The target is a phage tail assembly protein, a family that helps build the tails of bacterial viruses; the 94-residue chain used here may be a single domain of it. Everything reported below, structures and outcomes alike, is a computational prediction, and no binding was measured in an assay.

Target sequence: MAKLPDYLKFNHETGHCDITLSRPLKIAGVDVSVLRMREPTVADQEIASDMGGSDAAREIQTFANLCEQAPDDIRRLPLKDYKRLQSAYISFLD

The site is mostly helical. One helix contributes Q45, A48 and S49, a second runs from D55 through R58, E59 and T62 to F63, and a third carries Q86, Y89, I90 and L93. The N-terminal loop (M1 to P5) and the C-terminal residue D94 lie at the edge. The surface is therefore mixed: a nonpolar strip around Y89, I90 and L93, acidic groups at D55, E59 and D94, and a basic one at K3.

The binder is an 87-residue minibinder made of helices.

Starting binder sequence: SAVEAARRLFREGLRAVPVPEEERRRIERVADRLFDYVRAAGFSQLVGTVLDYLYNFAERNGMKKAARAVERVFRRYERYRRRARSQ

Modelled complex:
Amino acid sequence: MAKLPDYLKFNHETGHCDITLSRPLKIAGVDVSVLRMREPTVADQEIASDMGGSDAAREIQTFANLCEQAPDDIRRLPLKDYKRLQSAYISFLD
Amino acid sequence: SAVEAARRLFREGLRAVPVPEEERRRIERVADRLFDYVRAAGFSQLVGTVLDYLYNFAERNGMKKAARAVERVFRRYERYRRRARSQ
């Protein structure tokens, strides 16, 4: 079986992916090293397709919802870590 | 659209390399599913991530010729993206 990146840990029983960040992000005074993304549903896709704004802004809001974080905290991620969220999202769709 | 341009480049790239038919069908099914979802959500900026995922999928499954084809597709797609942004 092919191996997923070591920064992505999927739990198919709970429908979550734990995404290890390359460095901590400070959220509400706490260092966060792992973000948990829930599996997108049909409703999430409908909400995403109905959002206004640029594709990038809509994607940030979608990831914020799936990770239960504020979109501004998603915006503060280093690009390297944002790409980890993108990878997790695409992996759920396979 | 960017998704449909990527899909076309992907199919052309796989045909340009003698990929075994079983491997080609398998990776094309995964690719079509991912492209369809990304298009439906309107996240065309994720096309690069899909191609990277497909490269890693081919590598993880020992599909060496398919992986090389996808790598070339990725470079062609990046050139396409640069030209589209400058227009």
């Amino acid at each position: 079986m092919a191996k997923l990146p070591d920064y992505l840990k999927f739990n198919h029983e709970t429908g979550h992916c734990d995404i290890t960040l390359s460095r901590p992000l400070k959220i509400a005074g706490v260092d966060v090293s792992v973000l948990r993304m829930r599996e997108p549903t049909v409703a999430d896709q409908e909400i995403a397709s109905d959002m206004g704004g640029s594709d990038a802004a809509r994607e940030i809001q979608t990831f914020a919802n799936l990770c239960e974080q504020a979109p501004d905290d998603i915006r503060r991620l280093p690009l390297k870590d944002y790409k980890r969220l993108q990878s997790a999202y695409i992996s759920f769709l396979d | 659209s960017a998704v449909e341009a990527a899909r076309r480049l992907f199919r052309e790239g796989l045909r340009a390399v003698p990929v075994p038919e079983e491997e080609r069908r398998r990776i094309e099914r995964v690719a079509d599913r991912l492209f369809d979802y990304v298009r439906a959500a309107g996240f065309s900026q994720l096309v690069g991530t899909v191609l990277d995922y497909l490269y890693n999928f081919a590598e993880r499954n020992g599909m060496k010729k398919a992986a090389r084809a996808v790598e070339r597709v990725f470079r062609r797609y990046e050139r396409y993206r640069r030209r589209a942004r400058s227009q």

In its modelled complex, binder helix 2 supplied R33, L34 and Y37, the following loop supplied G42 and F43, and helix 3 supplied S44, Q45, L46, T49, V50, Y53 and R60. L46 sat among the target's E59, Q86, Y89 and I90, while R33 formed a salt bridge with D94. Each mutant below was built on the best design found up to that point, called the reference.

## Mutant 1: positions 40 and 42

This mutant combined A to P at position 40, in binder helix 2, with G to Y at position 42, in the loop after it. Introducing the pair into the binder was predicted to decrease its affinity for the target greatly, and the starting design remained the reference. A40 had made only slight contact with the target's Q45 and S49, whereas the backbone of G42 had hydrogen-bonded to R58. The mutant gave no reliable modelled pose, so its new contacts cannot be read. Proline fits poorly inside a helix, which may have contributed, but the two mutations were not separated.

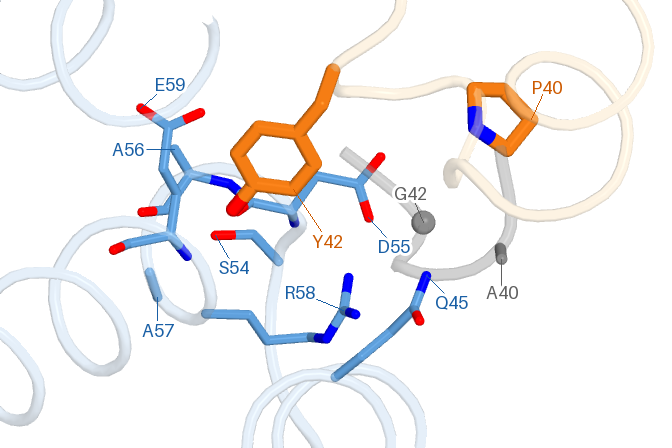
Close-up of G to Y at position 42 and A to P at position 40, with the variant laid onto the earlier design's pose; old side chains are gray, new ones orange, and target residues, including Q45, D55, R58 and E59, blue. The close-ups each come from a single predicted structure, whose polar contacts are dashed; the description keeps to bonds found in a majority of the models.

## Mutant 2: positions 43 and 57

Here F to M at position 43, in the loop between binder helices 2 and 3, was joined by F to S at position 57, in helix 3. Relative to the reference, the pair was predicted to favor complex formation with the target, and both mutations were carried forward. M43 kept the contacts of F43 with the target's R58, E59, T62 and Y89 but lost A48. F57 had only grazed D94, and S57 touched nothing steadily. The backbone of S44 gained a hydrogen bond to D55, while L34 lost its contact with I90 and the backbone of A41 its hydrogen bond to R58. This balance does not explain the gain.

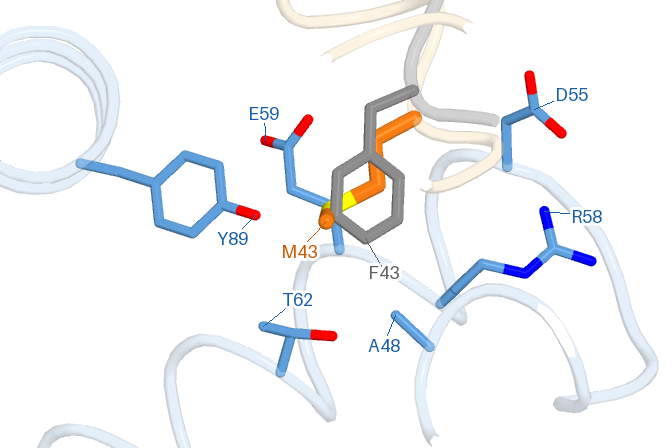
Close-up of F to M at position 43, with the target's A48, D55, R58, E59, T62 and Y89.

## Mutant 3: positions 33 and 46

The mutations were R to Q at position 33, in binder helix 2, and L to N at position 46, in helix 3. The affinity they conferred was predicted to trail that of the reference by a wide margin, so neither was kept. R33 had held a salt bridge with the target's D94, and L46 had packed against E59, Q86, Y89 and I90. No trustworthy pose emerged for the mutant. Glutamine carries no charge to pair with D94, and asparagine is polar where leucine had met nonpolar surface; either change, or both, could have been costly.

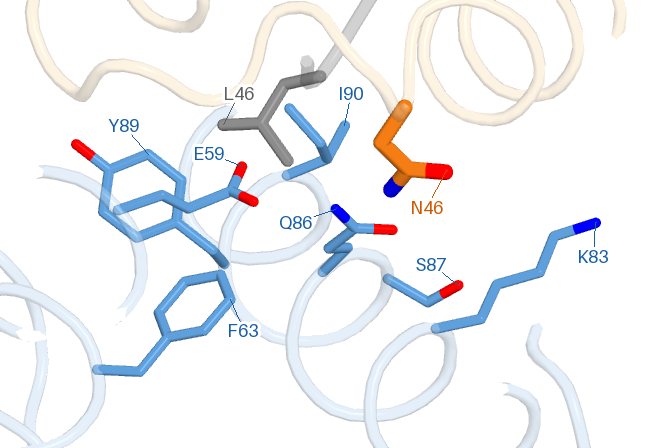
Close-up of L to N at position 46, with the target's E59, F63, K83, Q86, S87, Y89 and I90.

## Mutant 4: positions 33 and 46

The same two positions were changed again, this time R to I at position 33 and L to Y at position 46. The target was predicted to associate far less readily with this variant than with the reference, which was retained. The contacts at stake were again the salt bridge from R33 to the target's D94 and the packing of L46 on E59, Q86, Y89 and I90. The complex could not be modelled with confidence. Isoleucine cannot replace the lost charge, and tyrosine is bulkier than leucine, although nothing here shows which mattered more.

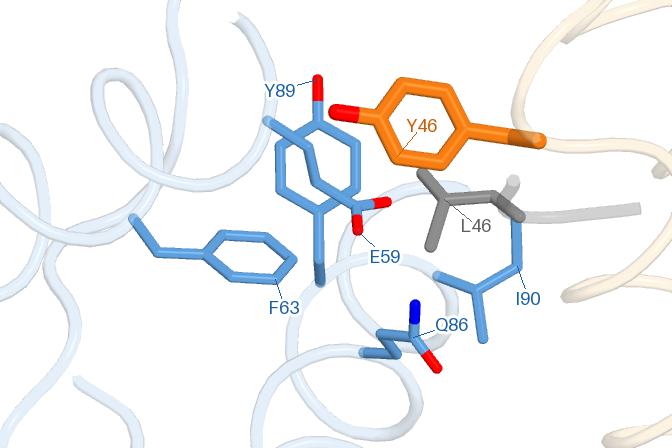
Close-up of L to Y at position 46, with the target's E59, F63, Q86, Y89 and I90.

## Mutant 5: positions 37, 40 and 50

Consider next Y to H at position 37 and A to H at position 40, both in binder helix 2, together with V to F at position 50 in helix 3. The combination was predicted to hurt binding to the target severely, and the reference stood. Y37 had packed on the target's L93 and V50 on I90, with A40 lightly touching Q45 and S49. The prediction placed the mutant too uncertainly for any new contacts to be described. Both A40 and V50 received larger side chains, so crowding is a plausible cause, though not one that can be assigned to a single position.

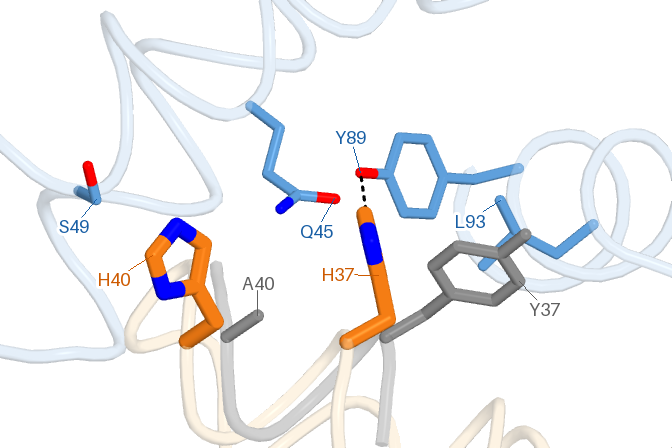
Close-up of Y to H at position 37 and A to H at position 40, with the target's Q45, S49, Y89 and L93.

## Mutant 6: positions 45 and 61

Two positions in binder helix 3 were altered: Q to K at position 45 and N to I at position 61. The variant's predicted affinity for the target decreased greatly, and the mutations were dropped. Q45 of the binder had packed on the target's D55 and A56; K45 kept only A56. N61 had rested on M1, and I61 made no lasting contact. A lysine might have been expected to pair with the acidic D55, but no such salt bridge appeared. The lost contacts point in the right direction yet seem small for so large a drop.

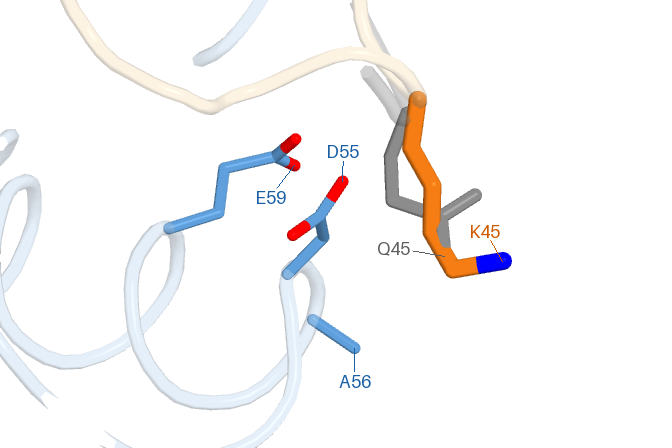
Close-up of Q to K at position 45, with the target's D55, A56 and E59.

## Mutant 7: positions 34, 41 and 46

This mutant carried L to K at position 34 and A to V at position 41, in binder helix 2, and L to M at position 46, in helix 3. Introducing them into the binder was predicted to decrease its affinity for the target greatly, so the reference was unchanged. On paper the interface looked richer. K34 lost L93 but formed a salt bridge with the target's D94 and a hydrogen bond to the backbone of I90. V41 packed on Q45 and A48, M46 added F63 to the contacts of L46, I27 reached M1, and Y37 engaged Y89. Only the packing of Y53 on D94 disappeared elsewhere. The contacts do not account for the result.

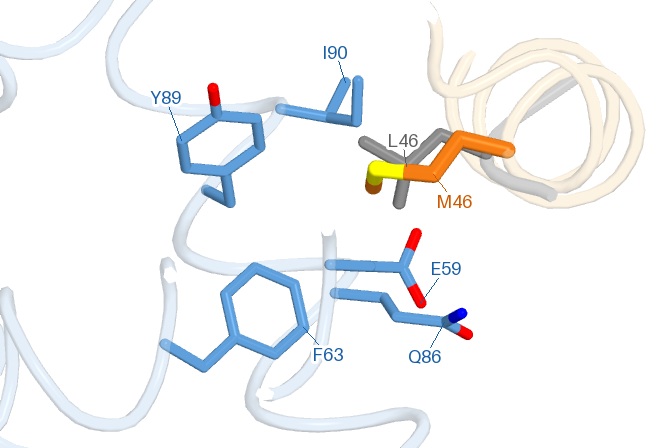
Close-up of L to M at position 46, with the target's E59, F63, Q86, Y89 and I90.

## Mutant 8: positions 46 and 60

Both changes fell in binder helix 3: L to E at position 46 and R to M at position 60. Relative to the reference, the pair was predicted to disfavor complex formation strongly, and it was set aside. L46 had packed on the target's E59, Q86, Y89 and I90, and R60 on A2 and K3. The modelled pose was too uncertain to interpret. A glutamate at position 46 would bring negative charge close to the target's E59, a likely source of repulsion, but the share due to R60 remains unknown.

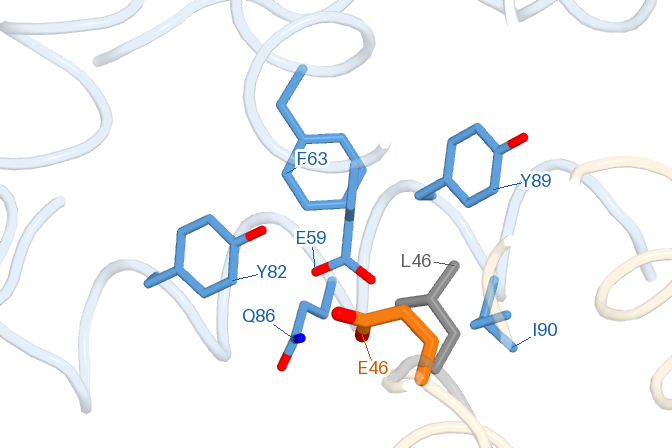
Close-up of L to E at position 46, with the variant laid onto the earlier design's pose and the target's E59, F63, Y82, Q86, Y89 and I90 drawn.

## Mutant 9: positions 43, 45 and 50

The mutations were M to L at position 43, in the loop, with Q to L at position 45 and V to A at position 50, both in binder helix 3. The affinity conferred by the three was predicted to trail that of the reference, and none was carried forward. L43 kept the target's E59, T62 and Y89 but lost R58, and L45 held the same D55 and A56 as before. A50 scarcely reached I90, as might be expected of a smaller side chain. Y37 gained contacts with Y89 and I90, while S44 lost its backbone hydrogen bond to D55, L46 its contact with I90, and Y53 its contact with S91.

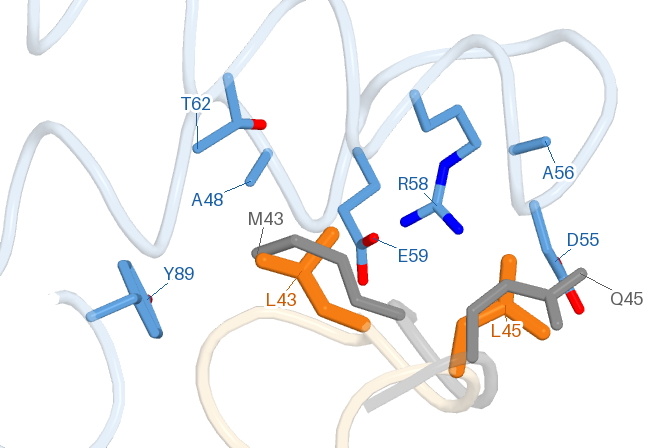
Close-up of M to L at position 43 and Q to L at position 45, with the target's A48, D55, A56, R58, E59, T62 and Y89.

## Mutant 10: positions 34, 42 and 44

Three changes flanked the turn between binder helices 2 and 3: L to I at position 34, G to K at position 42 and S to H at position 44. The target was predicted to associate more readily with this variant than with the reference, and all three mutations were adopted. I34 packed on the target's I90 as well as L93 and D94. K42 preserved the backbone hydrogen bond to R58 and added a side-chain hydrogen bond to the backbone of S49. H44 gave up the hydrogen bonds of S44 to D55 but still packed there. Elsewhere, A40 now packed on Q45 and M43 on F63. The longer, polar lysine side chain may have helped by reaching S49, although the gain belongs to the set.

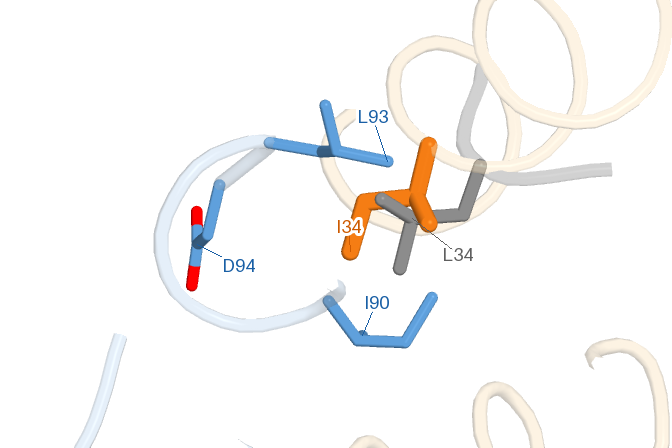
Close-up of L to I at position 34, with the target's I90, L93 and D94.

## Mutant 11: positions 27 and 46

Attention turns to I to D at position 27, in binder helix 2, and L to Y at position 46, in helix 3. Together they were predicted to hurt binding to the target badly, and the reference was kept. I27 had packed on the target's M1, and L46 on E59, Q86, Y89 and I90. No dependable pose was obtained. Aspartate is a poor match for the nonpolar side chain of M1, and tyrosine is larger than the leucine it replaced; the two effects cannot be told apart.

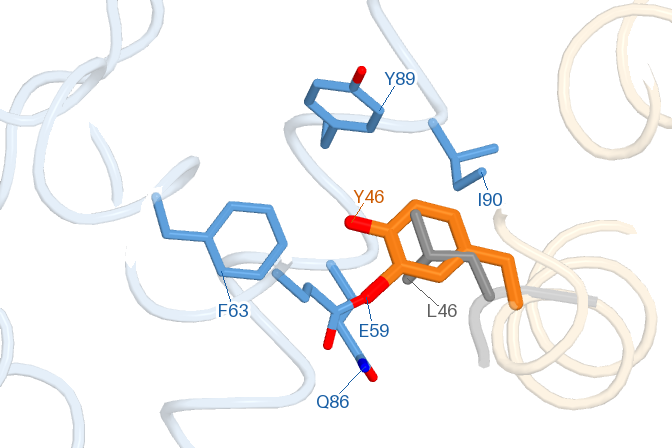
Close-up of L to Y at position 46, with the target's E59, F63, Q86, Y89 and I90.

## Mutant 12: positions 37, 46 and 60

Y to W at position 37, in binder helix 2, was combined with L to N at position 46 and R to Q at position 60, both in helix 3. The variant's predicted affinity for the target decreased sharply, and the reference stayed in place. Y37 had packed on the target's L93, L46 on its usual group of E59, Q86, Y89 and I90, and R60 on A2 and K3, with a side-chain hydrogen bond to the backbone of K3. The model did not settle on a pose. Placing polar asparagine against a largely nonpolar patch is one plausible cause among three.

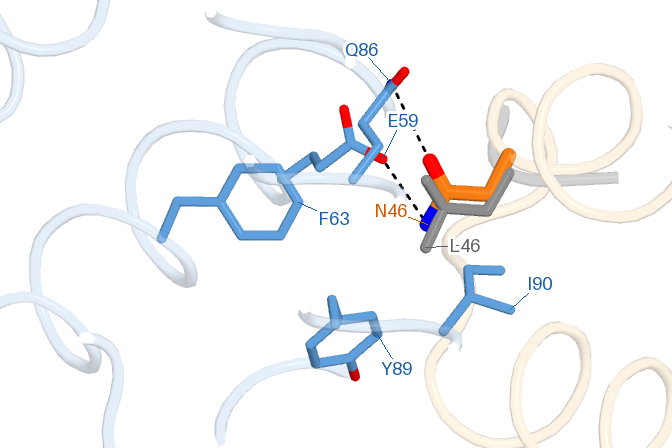
Close-up of L to N at position 46, with the target's E59, F63, Q86, Y89 and I90.

## Mutant 13: positions 43 and 44

This mutant paired M to L at position 43, in the loop, with H to P at position 44, where binder helix 3 begins. Introducing the pair was predicted to increase the binder's affinity for the target, and both mutations became part of the reference. L43 kept the target's R58, E59 and Y89 but released T62 and F63, while P44 packed on D55 just as H44 had. The contacts therefore show no gain. Proline is well tolerated at the start of a helix, so a steadier turn may have been the benefit.

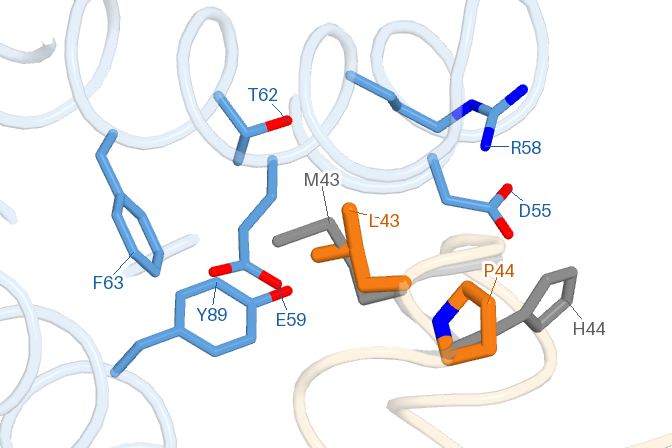
Close-up of M to L at position 43 and H to P at position 44, with the target's D55, R58, E59, T62, F63 and Y89.

## Mutant 14: positions 34, 50 and 53

The mutations were I to Y at position 34, in binder helix 2, and V to I at position 50 and Y to F at position 53, in helix 3. Relative to the reference, they were predicted to disfavor complex formation strongly, and none was retained. Y34 lost the target's I90 but gained a hydrogen bond to D94. I50 still packed on I90. F53 lost S91 and D94, including the hydrogen bond to D94, and gained A2. Phenylalanine lacks the hydroxyl group needed for that bond, which may explain part of the loss.

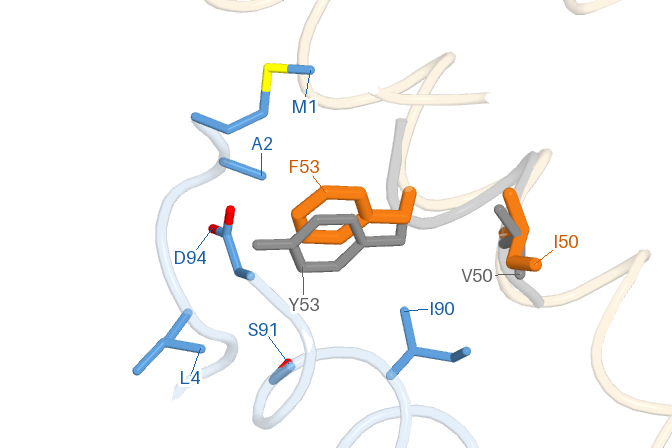
Close-up of Y to F at position 53 and V to I at position 50, with the target's M1, A2, L4, I90, S91 and D94.

## Mutant 15: positions 40 and 43

A to I at position 40, in binder helix 2, was tested with L to V at position 43, in the loop. The affinity conferred by the pair was predicted to trail that of the reference by a large margin, and the reference was left as it was. A40 had packed on the target's Q45, and L43 on R58, E59 and Y89. The binder could not be placed confidently. Isoleucine is much bulkier than alanine and may not have fitted beside the target, but the shorter valine at position 43 could equally have contributed.

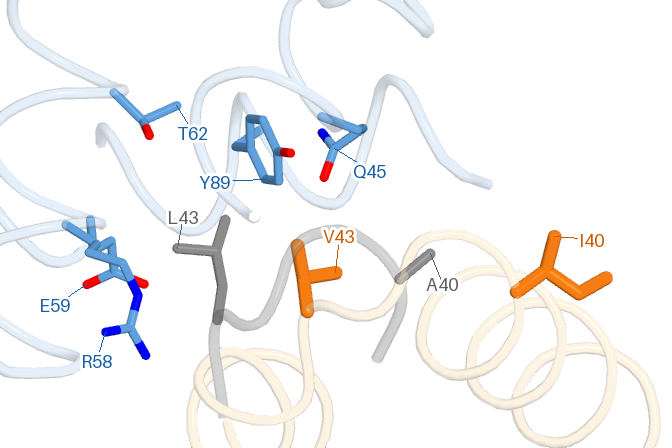
Close-up of L to V at position 43 and A to I at position 40, with the target's Q45, R58, E59, T62 and Y89.

## Mutant 16: positions 6, 22 and 60

This mutant joined A to G at position 6, in binder helix 1, E to D at position 22, in helix 2, and R to D at position 60, in helix 3. The target was predicted to associate with it about as readily as with the reference, which was not replaced. Positions 6 and 22 touched nothing steadily before or after. D60 kept a side-chain hydrogen bond to the backbone of the target's K3 but lost A2 and L4, while Y53 and S57 each picked up A2. Those new contacts may have offset the shorter reach of aspartate.

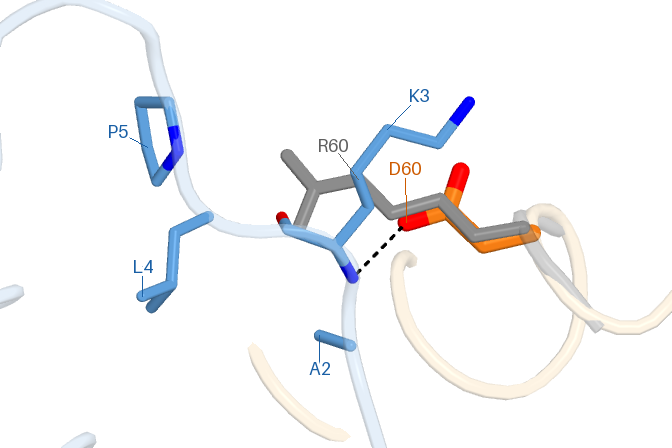
Close-up of R to D at position 60, with the target's A2, K3, L4 and P5.

## Mutant 17: positions 37, 45 and 60

Y to G at position 37, in binder helix 2, was combined with Q to G at position 45 and R to D at position 60, both in helix 3. The set was predicted to make little difference to binding, and the reference again stood. G37 barely met the target's Q45 and L93, and G45 of the binder lost D55 and A56. D60 again held the backbone of K3. A41 gained Q45, Y53 gained A2, and S57 gained M1. The side chains removed at positions 37 and 45 thus appear to have contributed little, unless losses and gains cancelled.

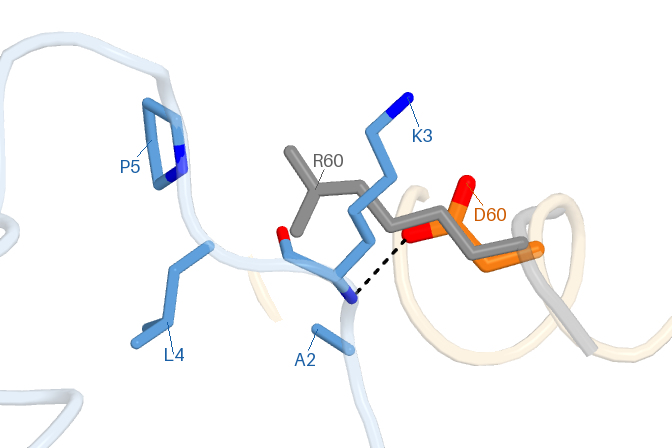
Close-up of R to D at position 60, with the target's A2, K3, L4 and P5.

## The best design and what the target favors

Mutant 13 was the best design overall, and it was predicted to bind far better than the starting binder. It differs from the start by L to I at position 34, G to K at 42, F to L at 43, S to P at 44 and F to S at 57.

Final binder sequence: SAVEAARRLFREGLRAVPVPEEERRRIERVADRIFDYVRAAKLPQLVGTVLDYLYNSAERNGMKKAARAVERVFRRYERYRRRARSQ

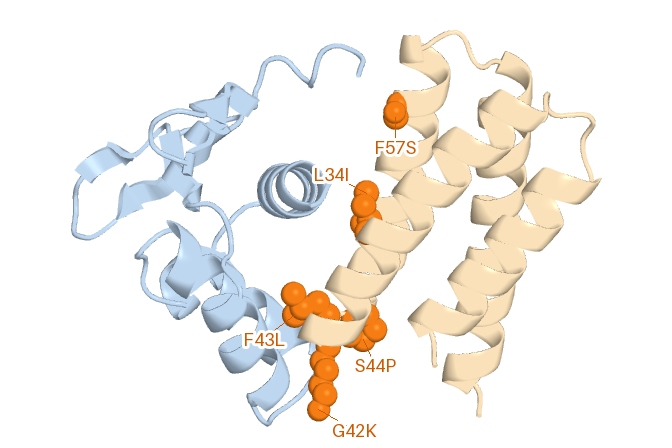
The whole final complex, with the target in pale blue, the binder in pale orange and the side chains that differ from the start as orange spheres.

The predictions favor a nonpolar core facing the target's Y89, I90 and L93. Leucine at position 46 is its most consistent feature: asparagine, tyrosine, methionine and glutamate all appeared in much weaker mutants, though always with other mutations. Position 34 favors a nonpolar, branched side chain; isoleucine arrived with a gain, whereas lysine and tyrosine accompanied large losses despite new polar contacts with D94. Valine is the safest choice at position 50, since alanine, isoleucine and phenylalanine each appeared in a weaker set.

Around this core, R33 offers a positive charge to D94 and Y53 a hydrogen bond to the same residue; both are worth keeping, although neither was tested alone. Position 40 favors small alanine, as proline, histidine and isoleucine all came with large losses. In the turn, lysine at 42, leucine at 43 and proline at 44 belong to the best design. Leucine at 43 also occurred in a weaker mutant, so its value may depend on its neighbors.

Other positions look more forgiving. Aspartate at 60 was tolerated twice, and glycine at 37 and 45 once, in combination. Lysine at 45 is better avoided, even beside the acidic D55. Above all, the predictions advise against putting polar, charged or oversized groups into the core, and against counting contacts alone, since a mutant that gained several was still predicted to bind much less well.